The target was an NAD(P)-binding domain-containing protein.

Target sequence: MSTFLVFGATGGTGKHFVEICLANGHTVRALVRTPAKLGATLGHERLAVTQGSIGDAELLEPLVRGADYVVCMVGDAAAQQAADVNAAFVRTLVPLMRRLGVARLLYQAGALSRHYRLPLPAASWLLRNTLARSGGLLGQHRDNEAVIQFLFHEAQDIEWIVHRAAIIYKGPSRGVLVRSESRSGLAAFVDIAEYNYRAVQDPTAVHTCDLSVYQ

Starting binder: DILTIPERMDAALEVIKALKKEGGEENDPLVMMLRNLYDTLDKRKRAGDHDDKKAIKMIHKILNGFGDDY

This is the structural model for those sequences.
């Protein structure tokens, strides 16, 4: 049994992630803006919900204290168009984790965000700069890249893992996702959540910034 | 920087071409989804439906699993 601190618990990936943790007998702490979005899961005896936002820095210390794993699956395209809100959050979170002795962090980015050194594959670059750009998503990719740069350059003392998750397909599970350094595709929310659940507990994933593909 | 329906159709084909050059097959789920996007946009174009807001929303749902979260 472990304690998971989850940011983004009401999102498509986050909901599945929380359900996976609870089904495996773990305790979950979740910071959520809108607790009602958790539905029936809200009443689970091993789920502790704090209402608030990642911008409410005063809420973080009691949430982080004594957590085994911290998992960030946050995104807000409108807010991220205006500012690097996720990068600002992670810059607040990491020093707190250091002070409280909480070492393990998984940050979910997307397949259209660059690795800290490698370029995007050609198809991903084209998709990002055409269809995804016209959809108002460049702020999310920029913000994710700012988080990735911060973790790589300034947080090597934290056991961070970046998952540049596949393009999301809404639907049932399609199989098992595994780490990939170069390939991505489409993946279901539940499969991304299962990947994150395995990866955050895997010491060999520490300091990786990988894509995922179906086996 | 708003793409027109024809420009979005062209972009979908160019992404499919790049995916195939990188080893993707015609039955790859991403290739198939982009082809479906192309066909959907073409149907709207042929019907004279030029409401870009609906096309943008559909692209958002298909391509990035956003804007509610990921």

All structures and outcomes below were computed, and none was measured in the laboratory.

## Candidate 1: Y70S

The binder's C-terminal Y70, which lay against target G75, was changed to serine. Predicted binding was much weaker than for the starting design, which remained the parent. The binder could not be placed reliably, perhaps because serine was too short to replace the ring's contact with the target loop.

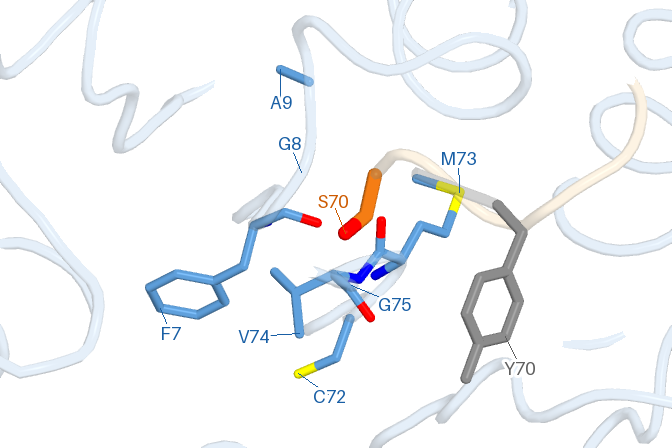
Y70S overlaid on the parent's pose near target V74 and G75, with the old side chain gray, the new one orange and target residues blue. Dashes in these pictures mark polar contacts in a single prediction; the discussion ignores those that don't recur across predictions.

## Candidate 2: I56L

In binder helix 3, I56 only grazed target S134. Changing it to leucine was predicted to be severely damaging, and no dependable binding mode emerged. Leucine branches farther from the backbone and may have crowded the target around S134.

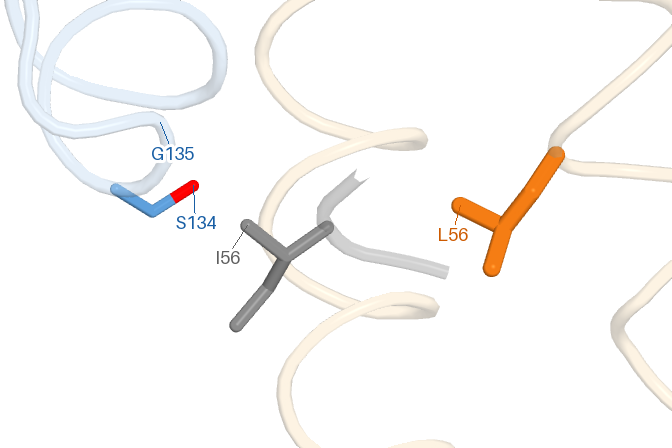
I56L overlaid on the parent's pose beside target S134 and G135.

## Candidate 3: Y70T

Threonine replaced binder Y70, removing the ring that met target G75. Computed binding went down. T70 touched target D76 and formed a backbone hydrogen bond to target K37, but these contacts apparently did not compensate for losing the larger side chain.

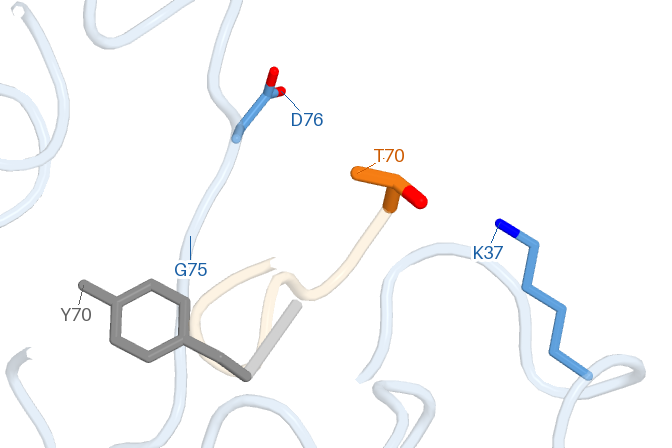
Y70T near target K37, G75 and D76, with the parent overlaid on the new pose.

## Candidate 4: Y70D

The same tyrosine, next to target G75, became aspartate, and the modelled interaction got weaker. D70 found no lasting partner, and the binder shifted, bringing its F66 against target Q108 and A109. Once again, a short side chain may have lacked the reach to secure the tail.

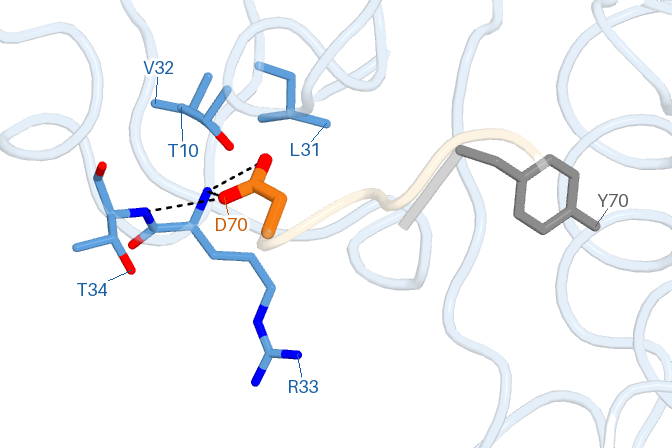
Y70D near target T10, R33 and T34, with the parent overlaid on the new pose.

## Candidate 5: L3A

L3, in the binder's N-terminal loop, rested on target T130 and was trimmed to alanine. Computed binding dropped sharply, leaving the binder's position uncertain. The leucine probably supplied nonpolar surface that held this end against the target helix.

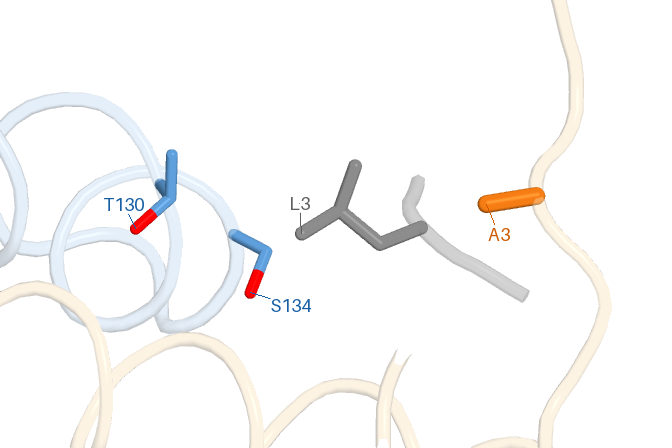
L3A overlaid on the parent's pose beside target T130 and S134.

## Candidate 6: V15F

Phenylalanine was substituted for V15 of binder helix 1, which nestled against target L126 and L127. Predicted binding was far weaker, and no convincing complex formed. Although both residues are hydrophobic, the ring was probably too large for the space between the helices.

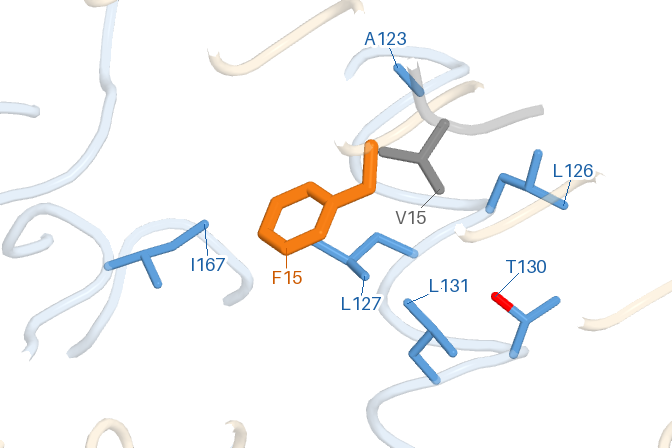
V15F among target A123, L126, L127 and L131.

## Candidate 7: E14P

Binder E14, a helix 1 residue in marginal contact with target L126, became proline. The modelled interaction weakened greatly, with no reliable placement of the binder. Proline lacks the backbone NH needed for helical hydrogen bonding and likely distorted helix 1.

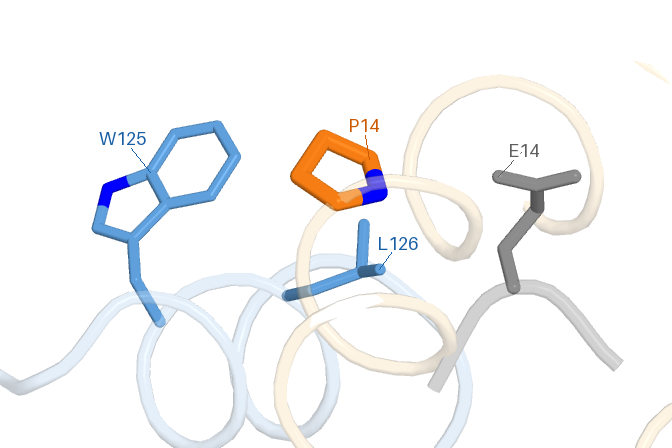
E14P overlaid on the parent's pose near target W125 and L126.

## Candidate 8: G24Y

G24, in the loop after binder helix 1, had no consistent contact with the target. Its change to tyrosine was predicted to be advantageous, and this candidate became the parent. Y24 lay against target R183 and S184 and hydrogen-bonded to the S184 backbone, while a shift in pose brought binder L30 onto target G185. Tyrosine probably extended the interface by offering both a broad ring and a hydroxyl to this loop.

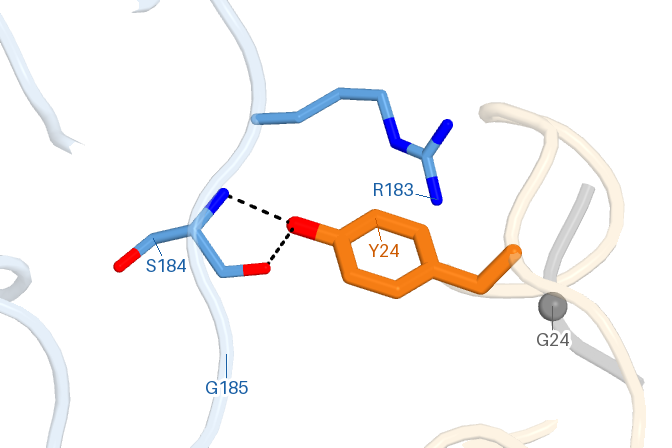
G24Y beside target R183, S184 and G185.

## Candidate 9: E22H

Histidine replaced E22 of binder helix 1, which hydrogen-bonded to the backbone of target A122 and A123. Computed binding fell steeply. H22 merely brushed A122, and binder H60 lost its hold on target G135, despite new contacts nearby. The carboxylate had probably capped exposed NH groups at the start of the target helix, a role poorly suited to histidine.

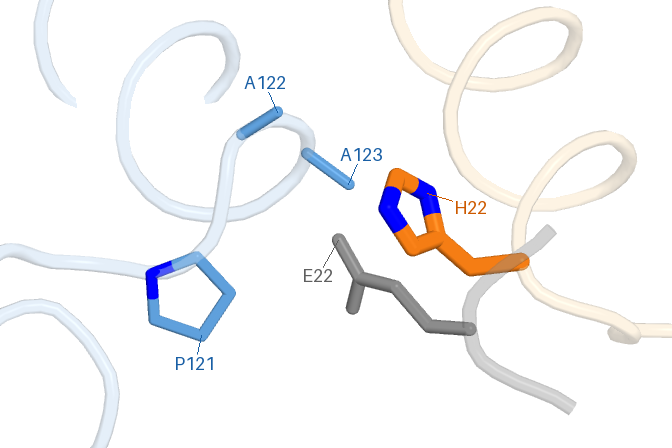
E22H beside target P121, A122 and A123.

## Candidate 10: A11I

A11 in binder helix 1, seated against target T130 and L131, was enlarged to isoleucine. Predicted binding was weaker. I11 kept the same partners, but binder L37 lost contact with L131, suggesting that the added bulk disturbed the surrounding fit.

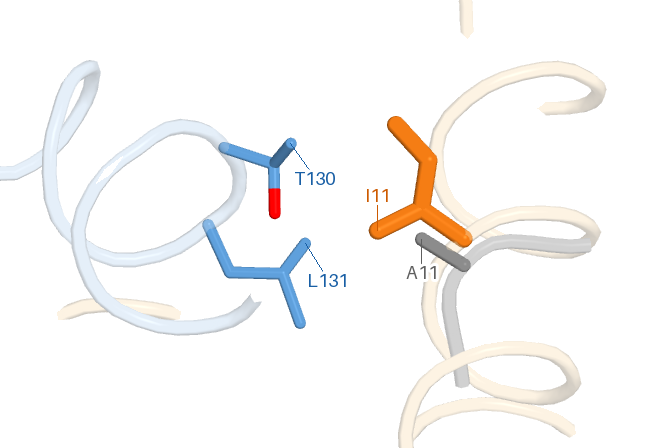
A11I against target T130 and L131.

## Candidate 11: Y70E

Binder Y70, which touched target D76 in the current parent, was changed to glutamate. This was predicted to be tolerated, with no clear gain, and was not retained. E70 reached target G8, R33 and V74. Its length and its charge near R33 may have compensated for the ring, although the shorter replacements had been tested on a different parent.

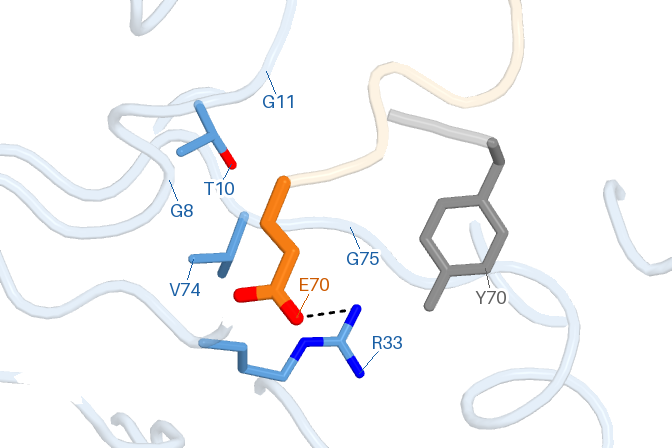
Y70E near target G8, R33 and V74, with the parent overlaid on the new pose.

## Candidate 12: L19V

L19 of binder helix 1 contacted target A123 and was shortened to valine. The modelled interaction became much weaker. V19 still met A123, but contacts elsewhere were reshuffled: binder L30 left target G185, and binder R8 and I59 left target L131 as binder L63 reached it. A shorter, β-branched residue may have changed how the helix sat.

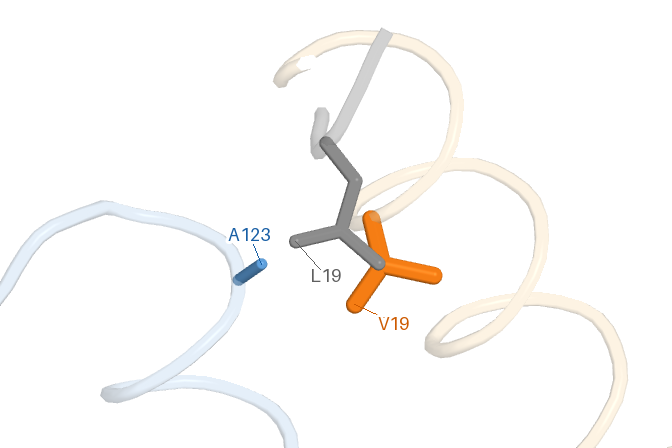
L19V beside target A123.

## Candidate 13: E14G

Glycine took the place of binder E14, at the fringe of target L126. Computed binding was essentially unchanged, and the parent was kept. G14 remained peripheral, and binder H60 lost its hydrogen bond to target G135. The glutamate side chain thus seemed dispensable, pointing to backbone distortion as the problem with proline.

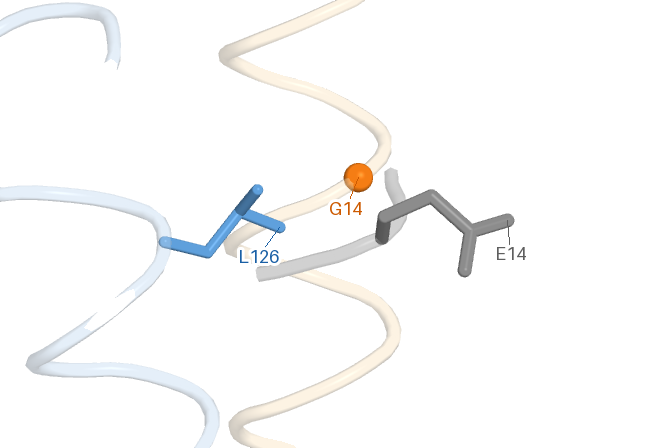
E14G near target L126.

## Candidate 14: P29I

P29 in binder helix 2 leaned on target R174 and L186. With isoleucine there, predicted binding was far weaker and the complex had no well-defined arrangement. Proline often suits the start of a helix, and its compact ring may have both shaped this turn and fitted the target.

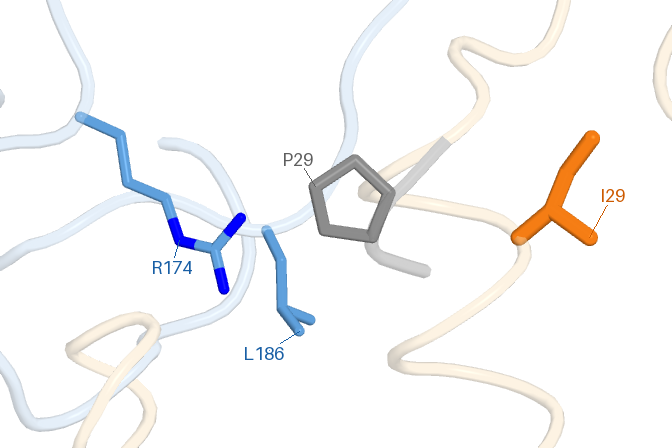
P29I overlaid on the parent's pose beside target R174 and L186.

## Candidate 15: G65W

G65, in the binder's C-terminal loop, lightly touched target I168 and F189 and was changed to tryptophan. The modelled interaction stayed about level, so the change was not kept. W65 settled against I168, but added surface at this spot apparently brought little net benefit.

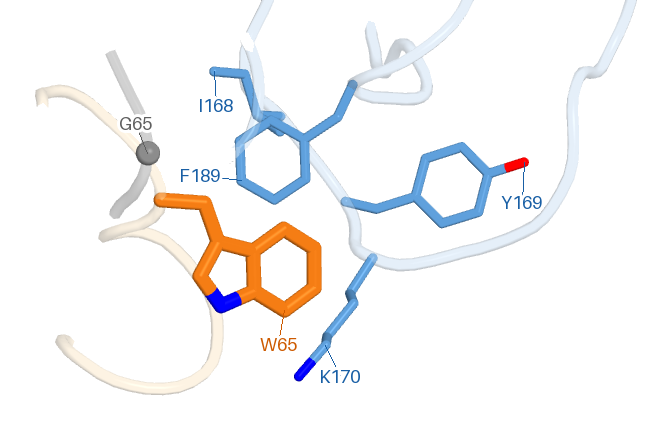
G65W near target I168, K170 and F189.

## Candidate 16: I56S

Serine replaced I56 of binder helix 3, which had no persistent target contact in this parent. Computed binding went up markedly, making this candidate the new parent. S56 hydrogen-bonded to the backbone of target S134, while binder L3 gained contact with S134 and binder L63 with target L131. Together with I56L, this suggested that a small polar residue allowed a close approach that bulky ones hindered.

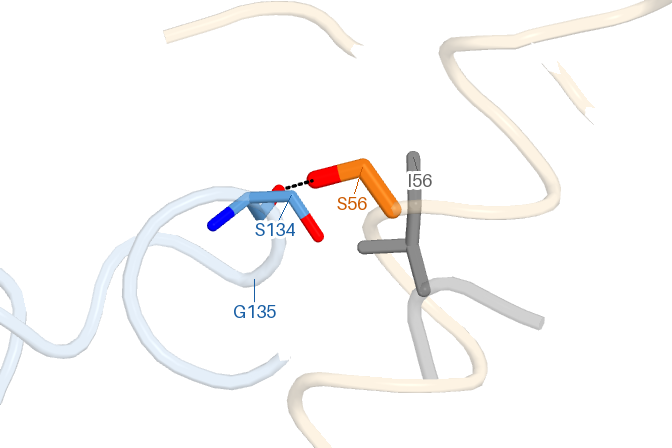
I56S beside target S134 and G135, with the previous parent overlaid on the new pose.

## Candidate 17: A18L

A18 of binder helix 1, which abutted target A123, became leucine. The change was predicted to be damaging. L18 spread across target A122, A123 and L126, but binder E22 no longer nestled against A123. Binder S56 also traded its hydrogen bond to the target S134 backbone for one to the side chain. The larger residue may have displaced better contacts than it made.

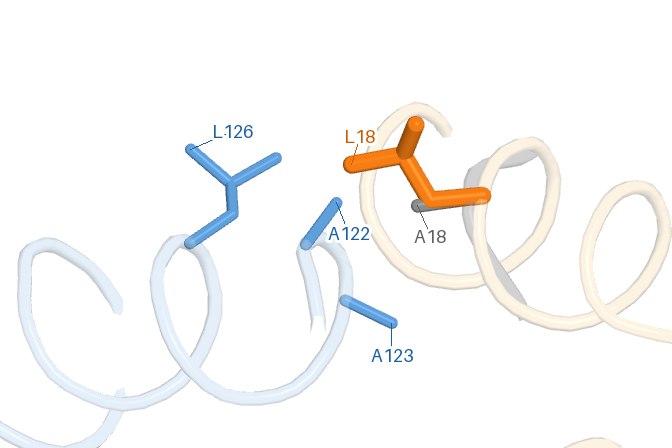
A18L among target A122, A123 and L126.

## Candidate 18: R8K

R8 in binder helix 1 lay along target L131 and hydrogen-bonded to target S134. With lysine in its place, predicted binding was stronger, and the change was retained. K8 kept the L131 contact, although binder L37 lost its own. K8 made no bond to S134, which instead gained hydrogen bonds to binder S56 and the binder's L3 backbone. The slimmer lysine may have freed S134 for these partners.

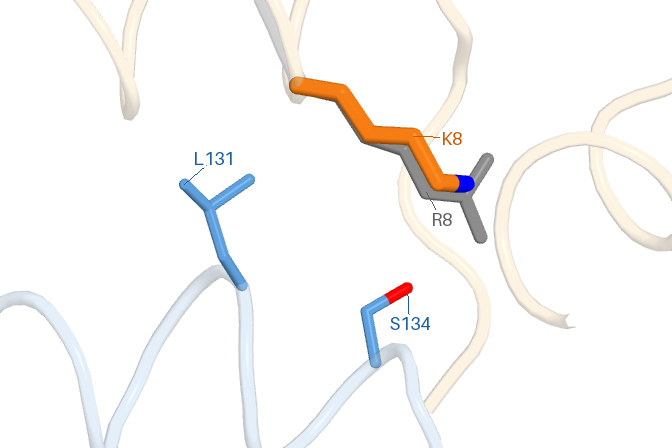
R8K beside target L131 and S134.

## Final design and target preferences

The best design combined R8K, G24Y and I56S. Its complex was modelled with confidence, and its predicted binding was far stronger than that of the starting binder.

Final binder: DILTIPEKMDAALEVIKALKKEGYEENDPLVMMLRNLYDTLDKRKRAGDHDDKKASKMIHKILNGFGDDY

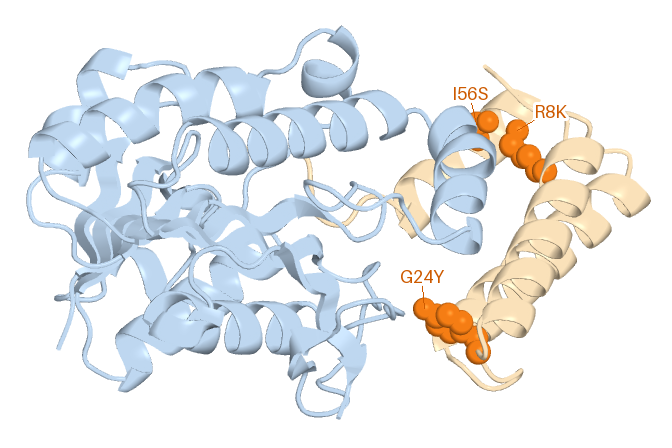
The whole final complex, with the target pale blue, the binder pale orange and the changed side chains K8, Y24 and S56 as orange spheres.

The predictions favored a closely fitted nonpolar face against the target helix spanning A122 to S134. On the binder, this meant leucine at 3 and 19, alanine at 11 and 18, and valine at 15. Polar groups were preferred at the ends of that helix: glutamate at binder position 22 for the backbone of target A122 and A123, and serine at 56 for target S134, with lysine rather than arginine nearby at 8.

Along the target loop from R183 to L186, the predictions favored tyrosine at binder position 24 and proline at 29. The binder's tail accepted tyrosine or glutamate at 70, while glycine at 14 and tryptophan at 65 made little difference. The changes to avoid, by these predictions, were added bulk at 11, 15 or 18, short side chains at 3, 19 or 70, proline at 14, histidine at 22, isoleucine at 29 and large hydrophobic residues at 56.